The target is a DUF4258 domain-containing protein from Hyphomicrobiales, and the sequence shown may be one domain of it: MSNILRRVQTLVRSGDYIVSRHGFRELAADDIVAEEALGGIEAAFVVEEYLESRKEPSVLVLQYDRGGRPIHVMWGVPRNAGRPAILVTAYRPAPERWSNDFKRRLK

The starting binder is an antibody Fv, given as VH and then VL: VH: DVQLKQSGPGLVQPSQSLSITCTVSGFSLTDDDVHWVRQSPGKGLEWLGVIQSSGRTFYNAAFISRLTISKDNSKSQVFFKMNSLQANDTGIYYCGRETISTSSDYWGQGTSVTVSS VL: DIQMTQTTSSLSASLGDRVTISCRASQDYSGWLNWYQQKPDGTVKLLIYYVKYLYSGVPSRFSGSGSGTDYSLTISNLEQEDIATYFCQQLSLNSDTFGGGTKLEIK

Folding the sequences together gives this model.
Amino acid sequence: MSNILRRVQTLVRSGDYIVSRHGFRELAADDIVAEEALGGIEAAFVVEEYLESRKEPSVLVLQYDRGGRPIHVMWGVPRNAGRPAILVTAYRPAPERWSNDFKRRLK
Amino acid sequence: DVQLKQSGPGLVQPSQSLSITCTVSGFSLTDDDVHWVRQSPGKGLEWLGVIQSSGRTFYNAAFISRLTISKDNSKSQVFFKMNSLQANDTGIYYCGRETISTSSDYWGQGTSVTVSS
Amino acid sequence: DIQMTQTTSSLSASLGDRVTISCRASQDYSGWLNWYQQKPDGTVKLLIYYVKYLYSGVPSRFSGSGSGTDYSLTISNLEQEDIATYFCQQLSLNSDTFGGGTKLEIK
Repeated sequence: MSNILRRVQTLVRSGDYIVSRHGFRELAADDIVAEEALGGIEAAFVVEEYLESRKEPSVLVLQYDRGGRPIHVMWGVPRNAGRPAILVTAYRPAPERWSNDFKRRLK
Repeated sequence: DVQLKQSGPGLVQPSQSLSITCTVSGFSLTDDDVHWVRQSPGKGLEWLGVIQSSGRTFYNAAFISRLTISKDNSKSQVFFKMNSLQANDTGIYYCGRETISTSSDYWGQGTSVTVSS
Repeated sequence: DIQMTQTTSSLSASLGDRVTISCRASQDYSGWLNWYQQKPDGTVKLLIYYVKYLYSGVPSRFSGSGSGTDYSLTISNLEQEDIATYFCQQLSLNSDTFGGGTKLEIK
């Protein structure tokens, strides 16, 4: 399965994570409860992986809030240190940009 | 090497506007956020606001009515404009980079601003 | 808003000493706290982010700790180049506040 998702899950489980300032502001702006983004990581589905970027390796996952509504969460892991896990951003995926199950980008 | 270089006036008359340009190098404004902080004798350090890589802005509530932050990605410039300055706005104004780890890891040299009473 | 108090505004110590600088929050918050060094020439550098993580290139004699309302920066084996003012900064959802600073001088 996804190596980066397993790493994020391990780090979050052990409390070795941060929410980026960028992610903090995005959570507030989209009215997403941070606890739901953190608590949903164990059942998260990998949507996309960004392993070859010049930026830190990251993974976009699909999670659901308490009301069963989909949220996308982006997690990063520093390439050199391997820690902490970083919540980069979170948002509610737009139906016109994503498949009906929110697992694949349209086009 | 990451650098943030600031320009703008040092002396401002009461009720006038302050404009500072922060020119960045060593990173792209489409990759990282830029925030603004001021340092004053009476209030110490205060966070003022941020423009994110996307262009989205967030402001300290105490300043939102008179502060505008904007940028030009192609020129690597961030623009700070604050209206209606008064004597208690005297201080040193800094721009700084915020990365995804939410650190203000690089700061500009500061712009000393005096509002004559 | 959460206020950060650095009760010690000035501190004198000898080369080689272990120095601890304290920062206290007015109430418990998310625990997100950074430490900065401001040199006499005005140059500001990040030392510690997210309470305990050492920023790249910062000497290992610097460390951060704390939780709840109480946070500290420790400098082991004080060196001449450590003459500076040290600030903490808390970050919460819609509030960033700094401590008043602690000026460190060599005896």

Antibody residues are numbered sequentially along each chain. Every structure and every outcome described here is computed by a prediction model, and none has been tested in the laboratory.

The site centers on a short helical stretch of the target, Arg21 to Glu26, with the strand residues Tyr17 to Val19 beside it and loops carrying Asp16, Lys55, Glu56 and Pro84 around it. It therefore offers positive charge, negative charge and greasy surface close together. In the starting model, VL lies over Ile18, Arg21 and Phe24, while VH reaches Arg25, Glu26 and Lys55. This antibody is the first template, and each variant is compared with the template of the moment.

The first variant carries the VH mutation phenylalanine 58 to valine. Phe58 lies in CDR-H2 and rests its ring against target Arg25. Predicted binding is essentially unchanged, and the template stays. Val58 only grazes Arg25, and VH Gln52 loses its hydrogen bond to target Glu26, but VH Glu98 gains a salt bridge with target Arg21. That gain may offset the losses.

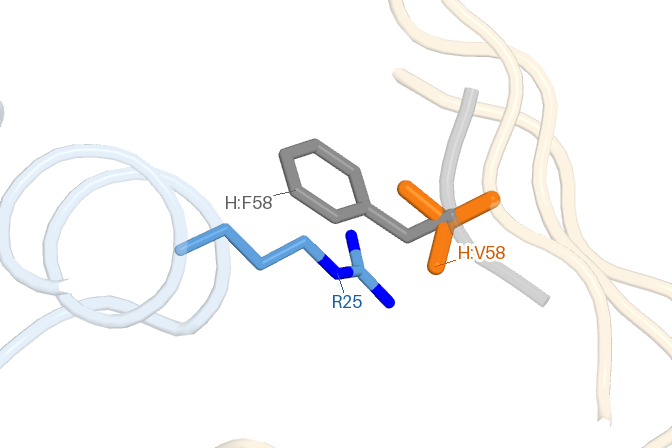
VH phenylalanine 58 to valine, with the old side chain in gray, the new one in orange and target Arg25 in blue. Throughout, dashed lines are the polar contacts of just the one model drawn; the text goes by what most predictions agree on, which may be fewer bonds.

In CDR-L2, the next mutation is VL tyrosine 50 to isoleucine. Tyr50 sits against target Ile18. The variant is less likely to bind, by the model, so the template is kept. No confident placement of the complex emerges, so there are no new contacts to read. Isoleucine is still greasy, which suggests that the aromatic ring or the hydroxyl of tyrosine matters here.

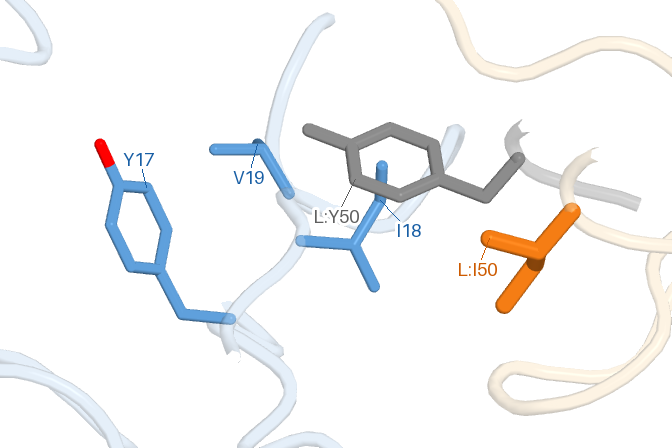
VL tyrosine 50 to isoleucine, near target Tyr17, Ile18 and Val19.

Another variant has VH arginine 56 to tyrosine. Arg56, in CDR-H2, forms a salt bridge with target Glu26. The mutation is predicted to be strongly deleterious, and the template does not change. Again the model gives no reliable pose. Tyrosine has no positive charge to pair with Glu26, a likely part of the cost.

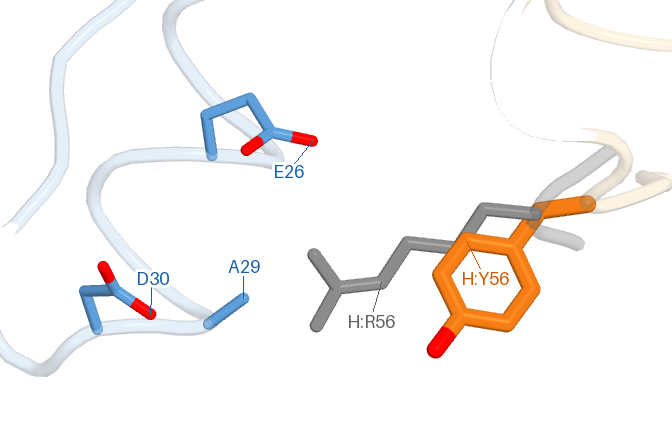
VH arginine 56 to tyrosine, near target Glu26, Ala29 and Asp30.

VL tyrosine 53 to isoleucine follows. Tyr53, in CDR-L2, hydrogen-bonds to target Asp16 and lies against target Pro84. The change is predicted to be neutral, and the template stands. Ile53 makes only slight contact with target Ala81 and Arg83, but VL Tyr50 now reaches Pro84 and VH Ile100 reaches target Ile86. These new contacts may compensate.

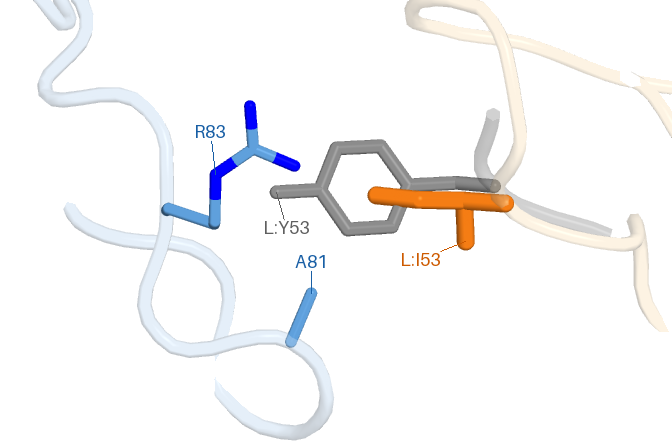
VL tyrosine 53 to isoleucine, with the old binder laid onto the new pose and target Ala81 and Arg83 drawn.

The VH mutation valine 50 to tyrosine enlarges a CDR-H2 side chain that touches target Arg25. In silico, the variant performs about as well as the template, which is retained. Tyr50 keeps that contact and adds a hydrogen bond to Arg25, but VH Asp33 and Gln52 lose theirs to target His22 and Glu26. The local gain seems to be cancelled nearby.

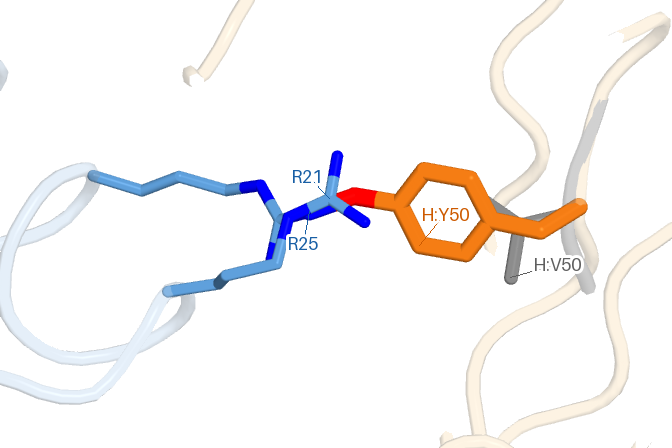
VH valine 50 to tyrosine, with the old binder laid onto the new pose and target Arg21 and Arg25 drawn.

Three VH mutations come together next: glutamine 52 to leucine, phenylalanine 58 to leucine and isoleucine 100 to arginine. Gln52 touches target His22 and Arg25 and hydrogen-bonds to Glu26; Phe58 covers Arg25; Ile100, in CDR-H3, meets target Val88. Predicted binding is improved, and this variant becomes the template. Leu52 has only light contact with Arg25, and Leu58 still covers it. Arg100 hydrogen-bonds to His22 and, through its backbone, to target Ser20. A polar side chain plausibly suits this polar patch, but the three effects cannot be separated.

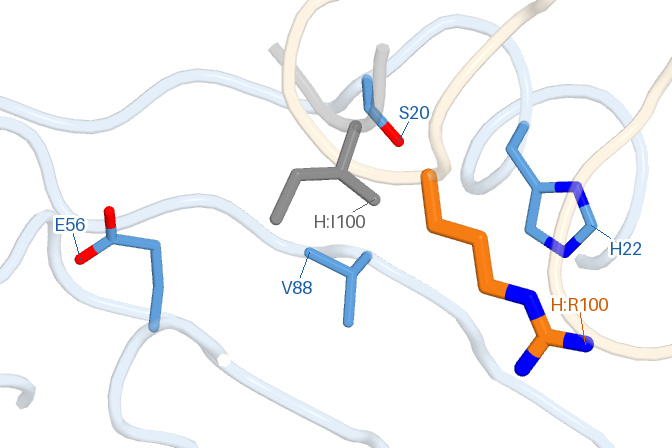
VH isoleucine 100 to arginine, near target Ser20, His22, Glu56 and Val88.

On the new template, VL leucine 91 is changed to methionine. Leu91, in CDR-L3, lies against target Arg21. The variant greatly outperforms the template in silico and replaces it. Met91 makes the same kind of contact with Arg21, while VL Trp32 gains a hydrogen bond to the backbone of target Val19 and VL Tyr53 now meets Ile18. Methionine's more flexible chain may help the loops settle, though the contacts do not fully explain so large a gain.

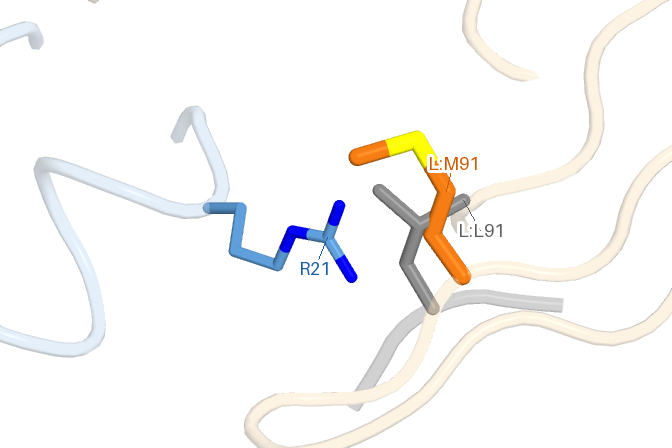
VL leucine 91 to methionine, beside target Arg21.

VL position 53 is revisited with tyrosine to arginine. Tyr53 now touches target Ile18 and Pro84 and hydrogen-bonds to Asp16. The mutation is computed to be highly unfavorable, and the template is unchanged. Arg53 only brushes Ile18 and Pro84, the antibody shifts on the target, and VH Asp31 loses its salt bridge with target Lys55. A charged chain is probably a poor substitute for an aromatic ring against these greasy residues.

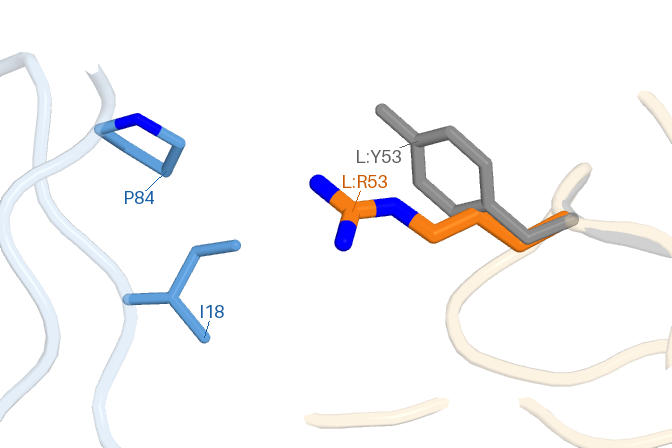
VL tyrosine 53 to arginine, with the old binder laid onto the new pose and target Ile18 and Pro84 drawn.

The same residue is then changed from tyrosine to methionine, with the same contacts at stake. This variant too is much less likely to bind, by the model, and the template holds. Met53 has no lasting contact with the target, and the pose shifts again. Greasiness alone does not seem to replace tyrosine here. Isoleucine was neutral at this position in the starting antibody, so the demand for tyrosine may depend on the surrounding sequence.

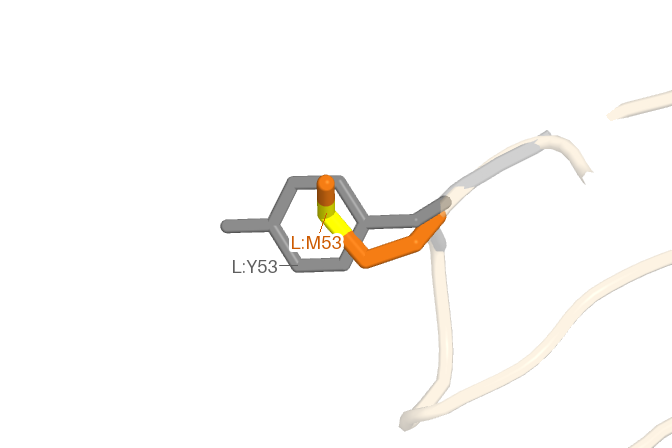
VL tyrosine 53 to methionine, with the old binder laid onto the new pose and no target residue close enough to be drawn.

In CDR-L1, VL tryptophan 32 is mutated to methionine. Trp32 covers target Ser20, Arg21 and Phe24 and hydrogen-bonds to the backbone of Val19. The mutation is predicted to be beneficial, and the variant becomes the template. Met32 keeps Arg21 and Phe24 but gives up the hydrogen bond. VL Tyr50, in turn, reaches Ser20 and hydrogen-bonds to the backbone of Arg21. The slimmer side chain may leave room for that tyrosine.

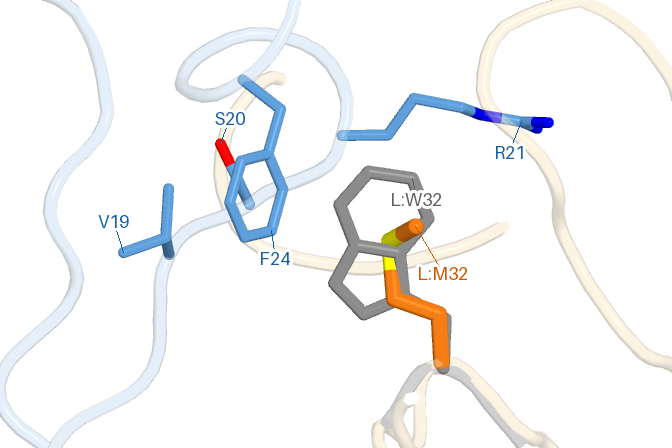
VL tryptophan 32 to methionine, near target Val19, Ser20, Arg21 and Phe24.

VH serine 54 to arginine places a positive charge in CDR-H2, where the serine makes no steady contact. Predicted binding stays level, and so does the template. Arg54 forms a salt bridge with target Glu26, as opposite charges would suggest, yet the added contact brings no predicted benefit. The contacts do not show why.

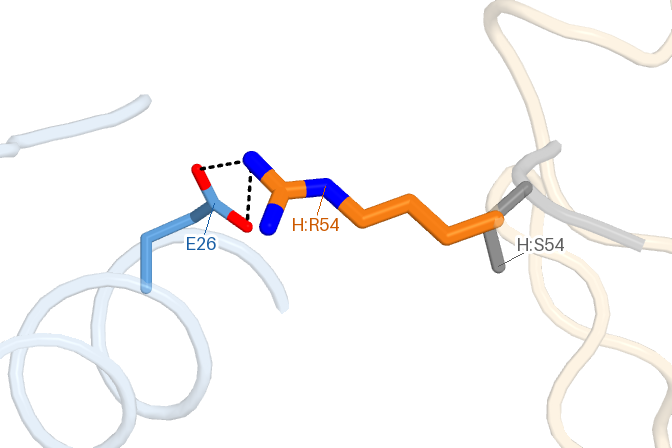
VH serine 54 to arginine, near target Glu26.

VH aspartate 32 to leucine alters a CDR-H1 residue with no steady target contact. The model ranks the two antibodies about equally, and the template remains. Leu32 does not engage the target either, which fits the flat result.

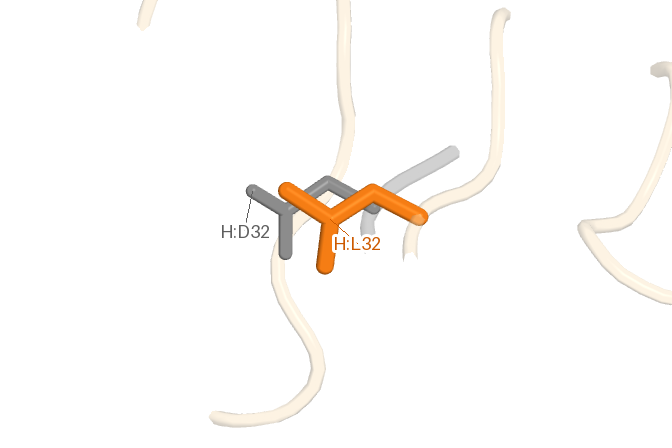
VH aspartate 32 to leucine, with no target residue close enough to be drawn.

VL valine 51 to alanine trims a CDR-L2 side chain that also lacks steady contact. The mutation is predicted to be neutral, leaving the template in place. Ala51 is likewise out of reach, so little change would be expected.

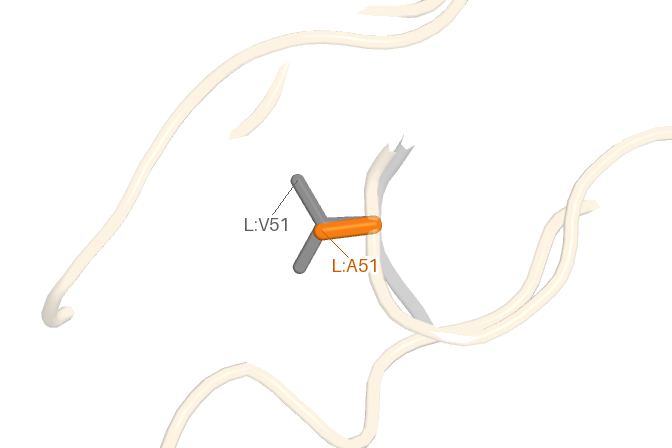
VL valine 51 to alanine, with no target residue close enough to be drawn.

A triple variant combines VH aspartate 31 to asparagine, VL tyrosine 50 to aspartate and VL serine 95 to glycine. Asp31 pairs with target Lys55; Tyr50 covers Ile18 and Ser20 and hydrogen-bonds to the backbone of Arg21; the backbone of Ser95 hydrogen-bonds to Arg21. Predicted binding is sharply reduced, and the template is kept. Asn31 still touches Lys55 but without the salt bridge, Asp50 retains only Ile18, and Gly95 hardly meets Arg21. Losing charge pairing and aromatic surface probably both hurt, but their shares are unknown.

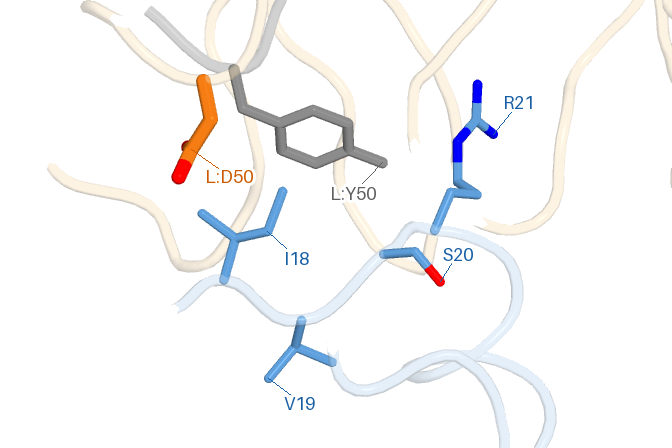
VL tyrosine 50 to aspartate, near target Ile18, Val19, Ser20 and Arg21.

Another triple variant, all in VH, has threonine 57 to lysine, leucine 58 to valine and arginine 100 to lysine. Thr57 has no steady contact, Leu58 grazes target Arg25, and Arg100 touches His22 and hydrogen-bonds through its backbone to Ser20. The variant underperforms badly in silico, and the template stands. Lys57 and Val58 make no steady contact, while Lys100 keeps both of the arginine's contacts and adds Val88. The contacts give no clear reason for so large a drop, and no single mutation can be blamed.

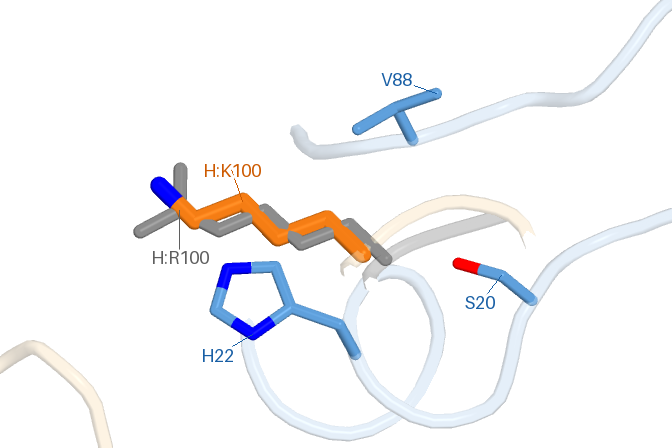
VH arginine 100 to lysine, near target Ser20, His22 and Val88.

VL aspartate 96 to glutamine removes a negative charge from CDR-L3, where Asp96 forms a salt bridge with target Arg21. The mutation is computed to be highly unfavorable, and the template persists. Gln96 has no steady contact, and VL Tyr50 and Ser95 lose their hydrogen bonds to Arg21. Glutamine is polar but neutral, so the missing charge is the likely cause.

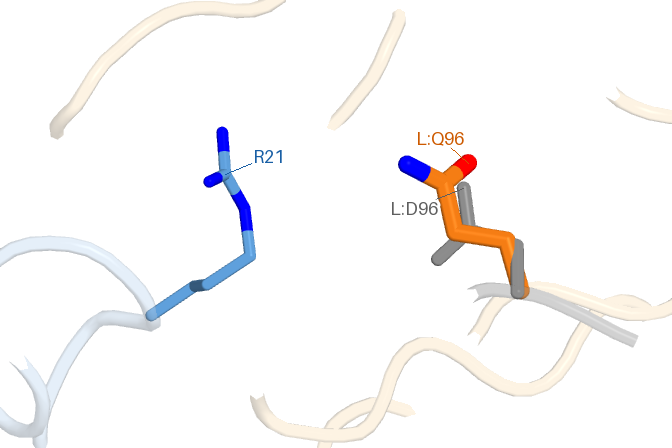
VL aspartate 96 to glutamine, beside target Arg21.

The next variant joins VH serine 53 to tyrosine, VH serine 104 to threonine and VL glycine 31 to asparagine. None of the three original residues has a steady target contact. The variant is more likely to bind, by the model, and becomes the template. Tyr53 lies against target His22 and hydrogen-bonds to Glu26, whereas Thr104 and Asn31 remain without contact. VH Arg100 also gains a salt bridge with target Glu56, despite lying near the like charge of Lys55. Tyr53 is the plausible contributor, though it was not tested alone.

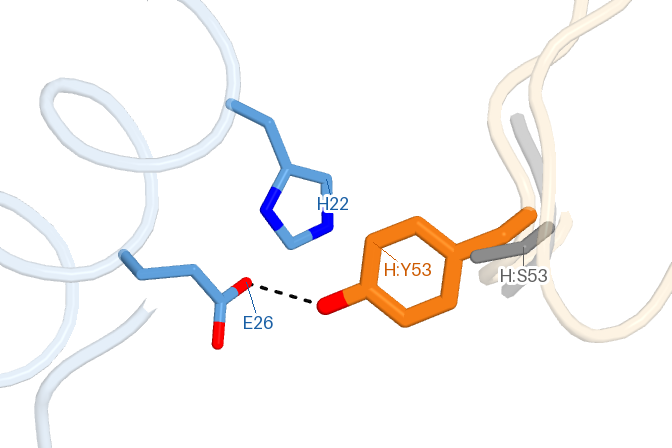
VH serine 53 to tyrosine, near target His22 and Glu26.

Finally, VH arginine 100 is changed to leucine. Arg100 now pairs with target Glu56, hydrogen-bonds to Ser58, touches His22, Lys55 and Val88, and keeps its backbone hydrogen bond to Ser20. Predicted binding is reduced, and the template is retained. Leu100 keeps only the Ser20 and His22 contacts, and VH Tyr53 loses its hydrogen bond to Glu26. Leucine cannot pair with Glu56, which probably accounts for part of the loss.

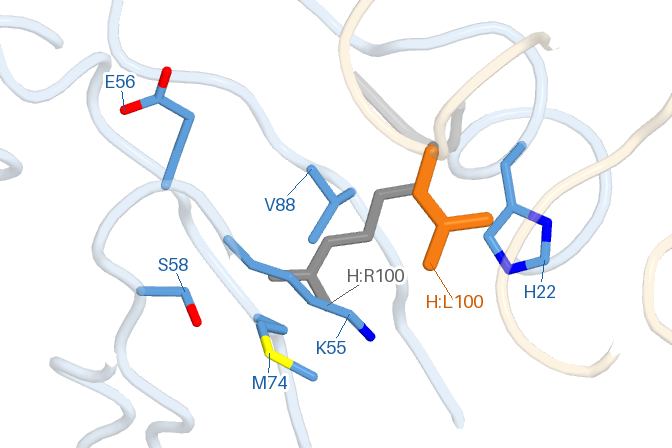
VH arginine 100 to leucine, near target His22, Lys55, Glu56, Ser58, Met74 and Val88.

The best design is therefore the variant that introduced VH Tyr53, VH Thr104 and VL Asn31, and it is predicted to be far better than the starting antibody: VH: DVQLKQSGPGLVQPSQSLSITCTVSGFSLTDDDVHWVRQSPGKGLEWLGVILYSGRTLYNAAFISRLTISKDNSKSQVFFKMNSLQANDTGIYYCGRETRSTSTDYWGQGTSVTVSS VL: DIQMTQTTSSLSASLGDRVTISCRASQDYSNMLNWYQQKPDGTVKLLIYYVKYLYSGVPSRFSGSGSGTDYSLTISNLEQEDIATYFCQQMSLNSDTFGGGTKLEIK

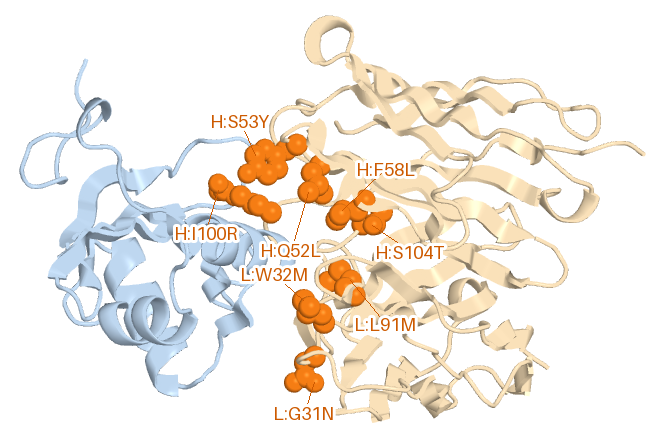
The whole complex, with the target in pale blue, the binder in pale orange and the side chains that differ from the start as orange spheres.

For this target, the predictions favor a binder that answers each charge with its opposite and lays tyrosine on the greasy edge. Target Arg21 is the hub. VL Asp96 should stay negative there, since neutral glutamine is costly, and VL Met91 and Met32 suit the surface around it. VL Tyr50 is best left as tyrosine: isoleucine does worse alone, and aspartate appears in a much weaker combination. VL Tyr53 matters in the improved antibody, where arginine and methionine both fail in the model, though isoleucine was tolerated at the start.

On VH, position 100 favors arginine, which can reach Glu56. Leucine is worse there, while lysine was tried only alongside other mutations. Tyrosine at position 53 is promising next to His22 and Glu26, and Asp31 pairs well with Lys55, but neither has been isolated. Arg56 mattered in the starting antibody, where tyrosine was a poor replacement. Position 58 is less settled: valine was neutral alone but part of a poor triple. The main things to avoid are removing a paired charge and replacing the VL tyrosines. A new contact is no guarantee of gain either, as the salt bridge from VH Arg54 shows.